Scientist: The binder covers a surface of the bacterial damage-inducible protein DinB where a loop carrying two phenylalanines meets helices carrying a cluster of histidines.

The target is: MSASEPTLQLWRTQARYNSWMNDNLFESCASLTDEQRKRNLGAFFASIHGTLNHLLLADRVWLGRIRGEPFAVTSLDQELYGDFDTLRHERQLTDASLTRLVAEFGCDDLARVVSYRRISGGEAKALPLPVLMTHLFNHQIHHRGQLTTLLSQLGVDYGATDLIAMPGELL

The starting 66-residue minibinder is: MRERLLNLTDEEAREVKRELVAKLRAAGGRINALSPDDRLAIRIIYAYMEEQGESGEFDRAVALAQ

Folding the sequences together gives this model.
Amino acid sequence: MSASEPTLQLWRTQARYNSWMNDNLFESCASLTDEQRKRNLGAFFASIHGTLNHLLLADRVWLGRIRGEPFAVTSLDQELYGDFDTLRHERQLTDASLTRLVAEFGCDDLARVVSYRRISGGEAKALPLPVLMTHLFNHQIHHRGQLTTLLSQLGVDYGATDLIAMPGELL
Amino acid sequence: MRERLLNLTDEEAREVKRELVAKLRAAGGRINALSPDDRLAIRIIYAYMEEQGESGEFDRAVALAQ
């Protein structure tokens, strides 16, 4: 593995950002009551808890596809965990898993094609690993944007979200 | 209804999406103005369409916090 490869280094930075931002947003969510987190605020996944659950589910689905060890779910709207402390812990485990995965990638992985089948069924799909890594990180940001809107609706100051605001030692 | 939504073909799912987007627009983009069945359907179909890169019509139709 070459530590000098810019694409691999970028994915490692993005995984650190993912962990840092998830830790911060879960801390903001911990300041709320369970009723507030589960309150239907009109989001696509209804609530803060629903949005957090979708983020975790999607990450596990993609990690499973990339590893060739599919994550078993019955539907893409499935609630993985109803308990907030459990959801938070499982988020942390998944973030550590992603960080470990990108640390293990080498240059040969940049040419890798990942084959997978959608949870909804249909034809098998095959896409380059770099495209799927980009999609995974973009999907995280998209739904964290939905999450921060819900936090604002409840008056929570969730702090800085820009990647460049991350502590310098993580950059 | 949930079971049917989980077993749609791609084209059936696109048709359900078109119907839900139309209902959402007619409700002023307010998801909570829709029936409980339609809200569940949006959750299922939004996630389905997102996996295919075809969820954007939902995003453009929604009116948050209104």

How do they meet?

Colleague: Mainly through the binder's third helix, with other contacts from the remaining helices and a loop. All structures and effects here come from computation, not from experiment.

Scientist: Is the variant with I to V at position 44, F to I at 58 and A to G at 65 worth pursuing?

Colleague: No, it is predicted to bind far worse than the start. Originally, binder F58 rests against target F44, A65 meets target Q153, and I44 grazes target D77. The variant has no reliable placement. Losing aromatic packing may hurt, as may a helix-loosening glycine.

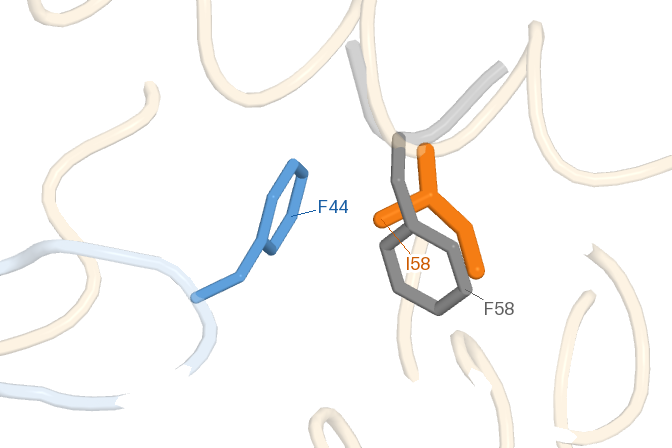
F to I at 58 beside target F44, with the old side chain gray, the new orange and target residues blue. Here and below, any dashes link polar atoms that lie close in one sampled model; some don't hold up in repeat predictions, and the text doesn't count them.

Scientist: Could E to N at 50, Q to E at 52 and D to Q at 59 weaken the interaction?

Colleague: Yes, a large weakening is predicted, with no dependable pose. Binder E50 hydrogen-bonds to target H54, H139 and H143, which a shorter, neutral asparagine may fail to bridge. Binder Q52, bonded to target R118, and the lightly engaged D59 change too, so the cause is uncertain.

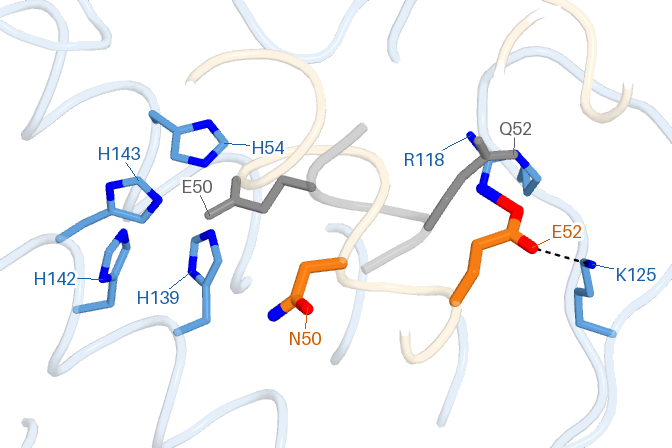
E to N at 50 and Q to E at 52, with target H54, R118, H139 and H143.

Scientist: Is a variant with R to L at 2, L to Y at 40 and Y to L at 46 worth synthesizing?

Colleague: No, predicted binding is far worse, and the placement unclear. Binder Y46 lies against target F44, F45 and H143 and hydrogen-bonds to H142 and Q146. Leucine offers neither its ring nor its hydroxyl. Nor can leucine replace binder R2's salt bridge to target D77. Binder L40 has no lasting contact to lose.

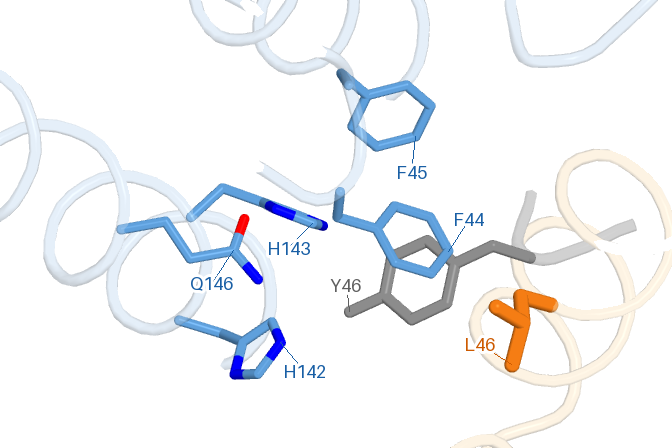
Y to L at 46 among target F44, F45, H142, H143 and Q146.

Scientist: Do Y to R at 48, Q to D at 52 and D to E at 59 make a weaker binder?

Colleague: No, a stronger one is predicted, and it becomes the current lead. Position 52 trades a hydrogen bond with target R118 for salt bridges to R118 and K125. The longer E59 packs against target F44 and hydrogen-bonds to H142, a bond binder Y46 gives up. Position 48 stays against target S120. Charge pairing and extra reach plausibly both help.

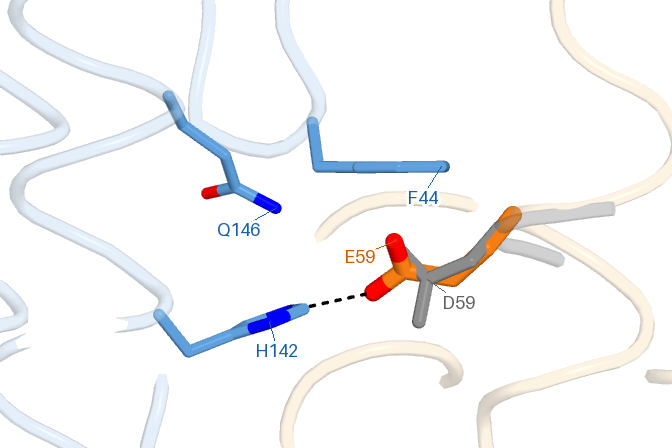
D to E at 59 near target F44, H142 and Q146.

Scientist: Is adding R to Q at 39, L to E at 40 and E to D at 51 worth pursuing?

Colleague: Yes, modelled binding improves, and all three carry forward. Binder Q39 hydrogen-bonds to target N40, which arginine only brushes, while binder E40 has no steady partner. The shorter D51 keeps the salt bridge to target R65 and the bond to I119's backbone, but releases R118 and S120. Binder Y46 also loses its bond to target Q146, so the contacts only partly explain the gain.

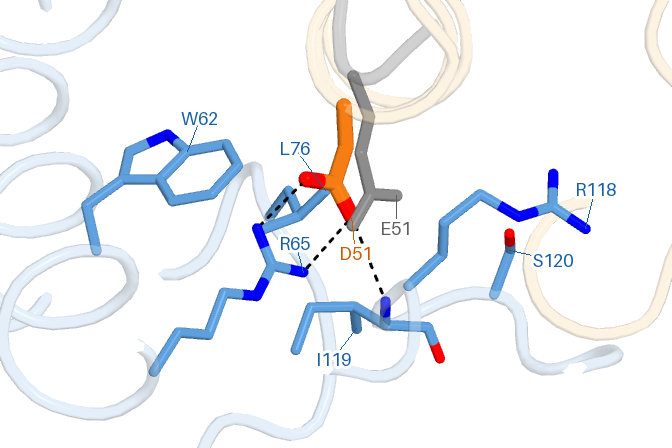
E to D at 51 among target R65, L76, R118, I119 and S120.

Scientist: Could R to N at 43, Y to F at 46 and E to M at 59 weaken the interaction?

Colleague: Yes, sharply, by prediction. Positions 43 and 46 keep their packing partners, but methionine at 59 merely leans on target F44 and H142, without glutamate's hydrogen bond. Binder N32 also loses its bonds to target N40. Packing alone may not compensate for those polar links.

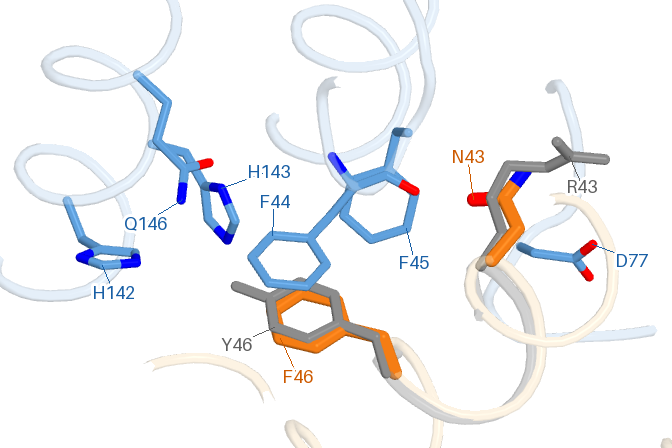
Y to F at 46 and R to N at 43, with target F44, F45 and H143.

Scientist: Is a variant with Y to F at 46, E to A at 50 and D to P at 51 worth synthesizing?

Colleague: No, it is expected to bind far worse, and no convincing complex emerges. It removes the carboxylates facing the target's histidines and R65, and proline may distort the binder's third helix.

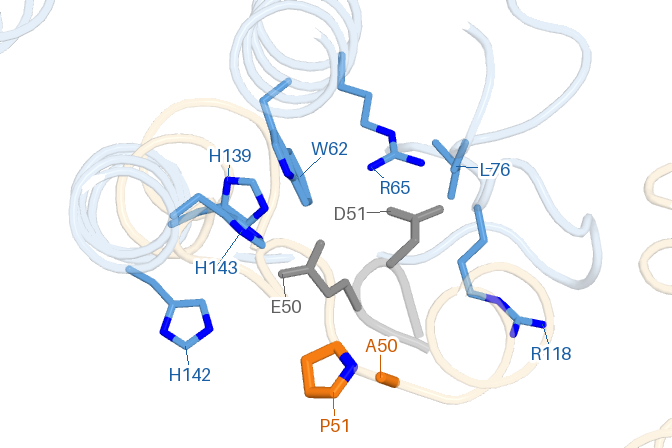
D to P at 51 and E to A at 50, laid onto the earlier design's pose near target R65, H139 and H143.

Scientist: Do R to E at 43, Y to W at 46 and F to R at 58 make a weaker binder?

Colleague: Yes, much weaker in the prediction, with no trustworthy pose. All three original residues touch target F44 or F45. Altered charges and a bulkier ring may suit that greasy patch poorly.

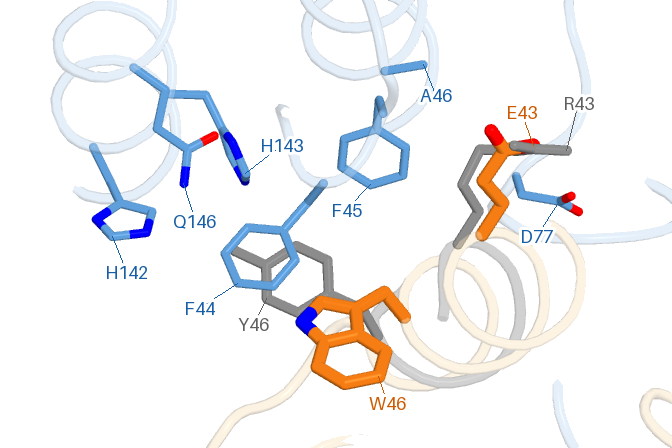
Y to W at 46 and R to E at 43, overlaid on the earlier design's pose beside target F44, F45 and D77.

Scientist: Is L to I at 6 with N to R at 7 worth pursuing?

Colleague: Yes, it is predicted to bind better and becomes the current lead. Position 6 still touches target S75, and 7 remains unengaged. Elsewhere, binder I44 gains packing against target D77 and E59 against target F44, while hydrogen bonds to target S75 and N40 disappear. The benefit may be indirect.

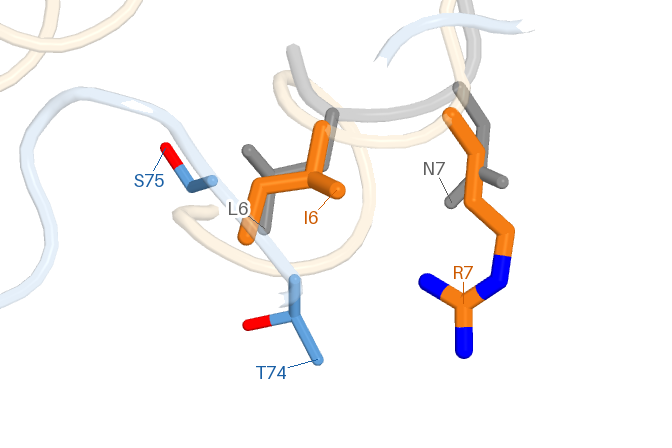
L to I at 6 and N to R at 7, with target T74 and S75.

Scientist: Could T to S at 9, R to M at 48 and S to A at 55 weaken the interaction?

Colleague: Yes, weaker binding is expected. Positions 9 and 55 lack a consistent target partner either way. Binder R48 presses against target S120, whereas methionine only skims S120 and L76. Removing a positive charge near target R118 apparently doesn't compensate.

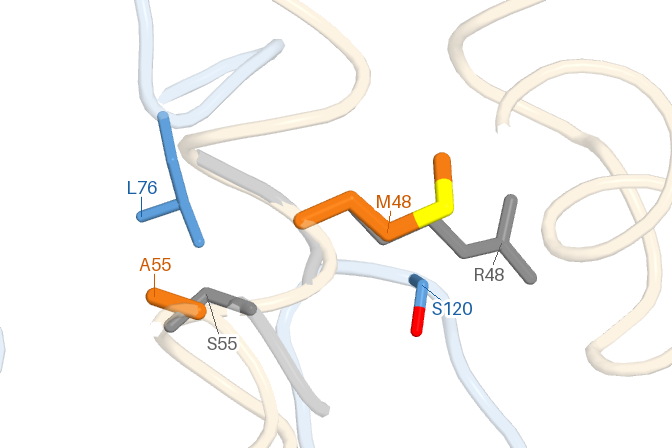
R to M at 48 and S to A at 55, with target L76 and S120.

Scientist: Is a variant with R to N at 43, A to R at 47 and D to L at 51 worth synthesizing?

Colleague: No, computed binding is far worse, and the pose is unresolved. Binder A47 nestles among target F45, L76 and D77, where arginine probably lacks room. Leucine at 51 cannot form the salt bridge to target R65.

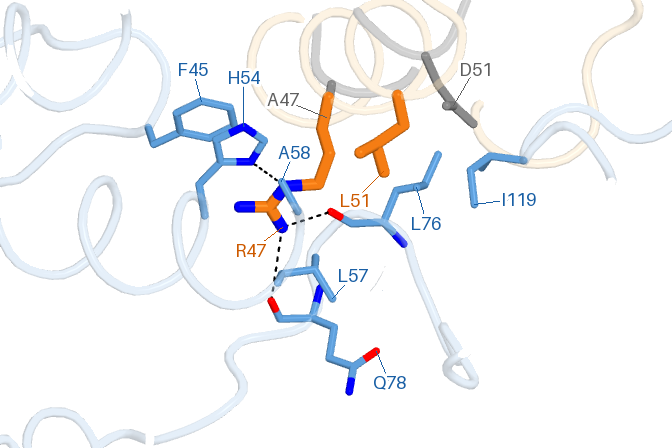
A to R at 47 and D to L at 51, with target F45, H54, L76 and I119.

Scientist: Do just T to S at 9 and R to M at 48 make a weaker binder?

Colleague: Yes, predicted binding again falls below the current lead, so the loss doesn't require the swap at 55. The same loosening at target S120 points to position 48, though position 9 isn't excluded.

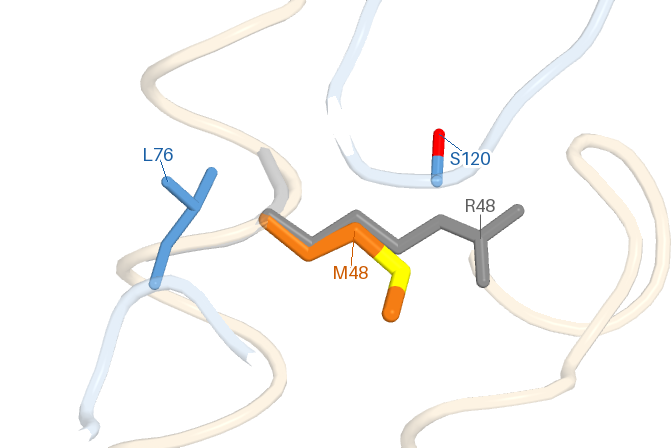
R to M at 48 beside target L76 and S120.

Scientist: Are R to I at 43, I to V at 44 and V to D at 62 worth pursuing?

Colleague: No, modelled binding drops steeply. Positions 43 and 44 still meet target F45 and D77, respectively, but aspartate at 62 hardly reaches target F44, which valine sits against. A carboxylate is probably a poor substitute beside that ring.

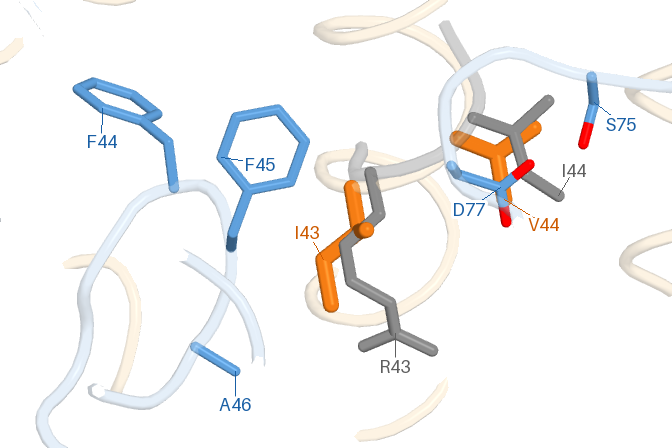
R to I at 43 and I to V at 44, with target F44, F45 and D77.

Scientist: Could A to V at 47, F to N at 58 and E to R at 59 weaken the interaction?

Colleague: Yes, a large loss is predicted. Position 47 keeps target F45 and L76 but loses D77. Positions 58 and 59 both let go of target F44, and the bond to H142 disappears, suggesting that the fourth helix's grip matters.

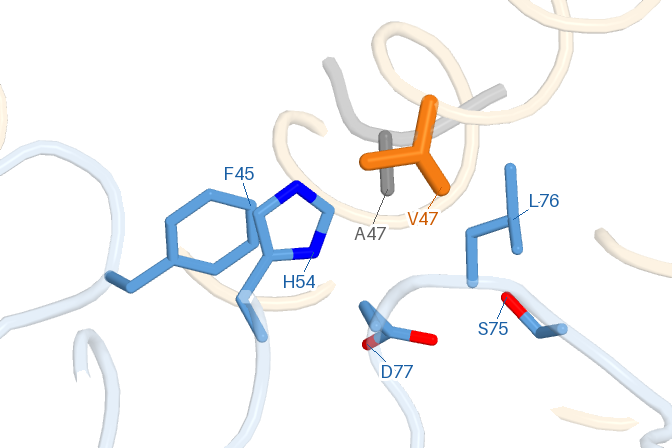
A to V at 47 among target F45, L76 and D77.

Scientist: Is a variant with I to V at 31, R to Y at 48 and D to E at 52 worth synthesizing?

Colleague: No, it is expected to bind worse. Loop position 31 keeps target G42 and F44, 52 keeps its salt bridge to target R118, and 48 adds a hydrogen bond to target S120. Those contacts don't explain the decline, which may come from binder D51 losing target R118 and I119, and binder E59 leaving target F44.

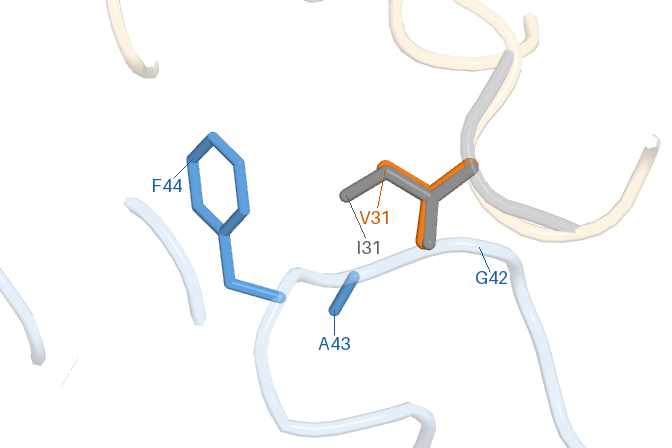
I to V at 31 beside target G42, A43 and F44.

Scientist: Do Q to T at 39, D to A at 51 and E to Q at 59 make a weaker binder?

Colleague: Yes, a far weaker one is predicted. Position 39 loses its bond to target N40, 51 its links to target R65 and I119, and 59 its bond to target H142. Each retains only glancing contact, so all three may contribute.

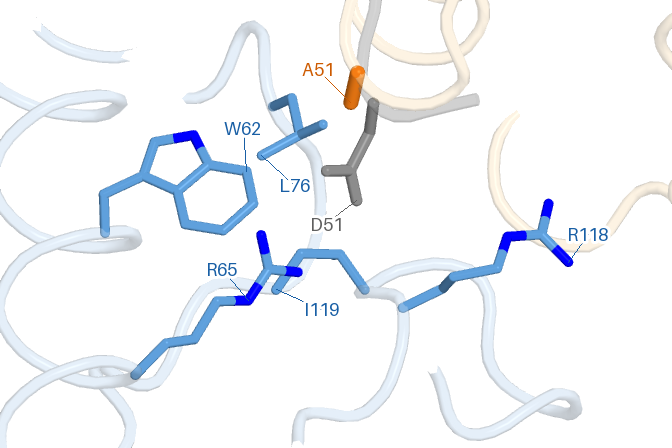
D to A at 51 near target R65, L76, R118 and I119.

Scientist: Are R to E at 43, A to L at 47 and R to P at 48 worth pursuing?

Colleague: No, computed binding is far worse, with no credible placement. Glutamate replaces an arginine lying against target F45 and may repel nearby D77. Leucine may crowd alanine's niche, and proline may kink the helix beside target S120.

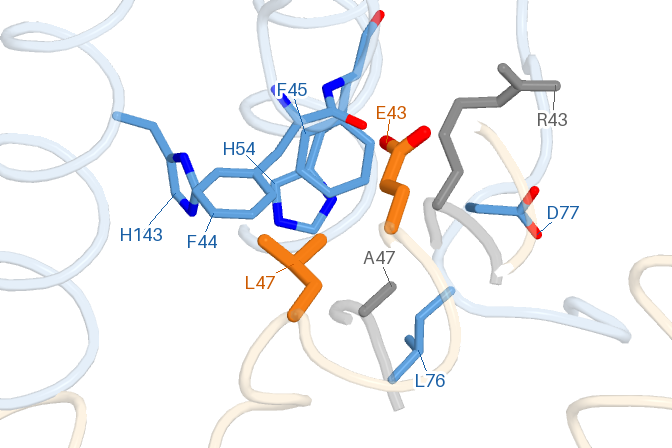
A to L at 47 and R to E at 43, laid onto the earlier design's pose near target F45, L76 and D77.

Scientist: Which design is best overall?

Colleague: The current lead, carrying I6, R7, Q39, E40, R48, D51, D52 and E59. It is predicted to bind far better than the start, with a confidently modelled interface.

Its sequence is: MRERLIRLTDEEAREVKRELVAKLRAAGGRINALSPDDQEAIRIIYARMEDDGESGEFERAVALAQ

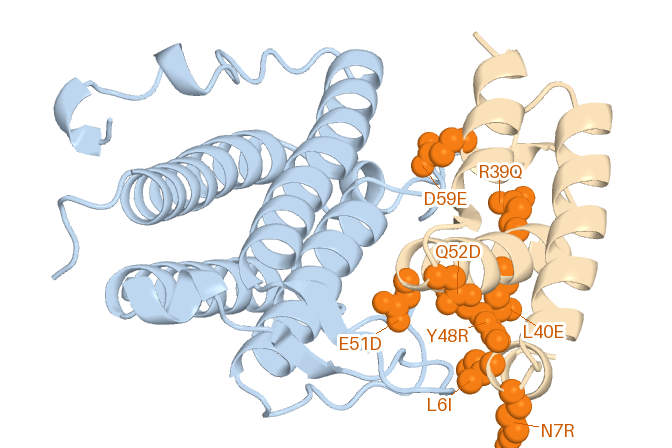
The final complex, with the target pale blue, the binder pale orange and side chains that differ from the start as orange spheres.

Scientist: What does this target want from a binder?

Colleague: The predictions favor covering target F44 and F45 with binder Y46, a small A47 and hydrophobic I31, I42, F58 and V62. They also favor binder carboxylates: E50 and E59 for the target's histidines, D51 for its R65 and D52 for its R118. Binder Q39 adds a hydrogen bond, while R43 and R48 add packing.

Because the swaps come in groups, individual roles remain inferences. Still, the predictions argue against removing those carboxylates, replacing Y46, enlarging A47, making 58 or 62 polar, or putting proline in the middle of the third helix.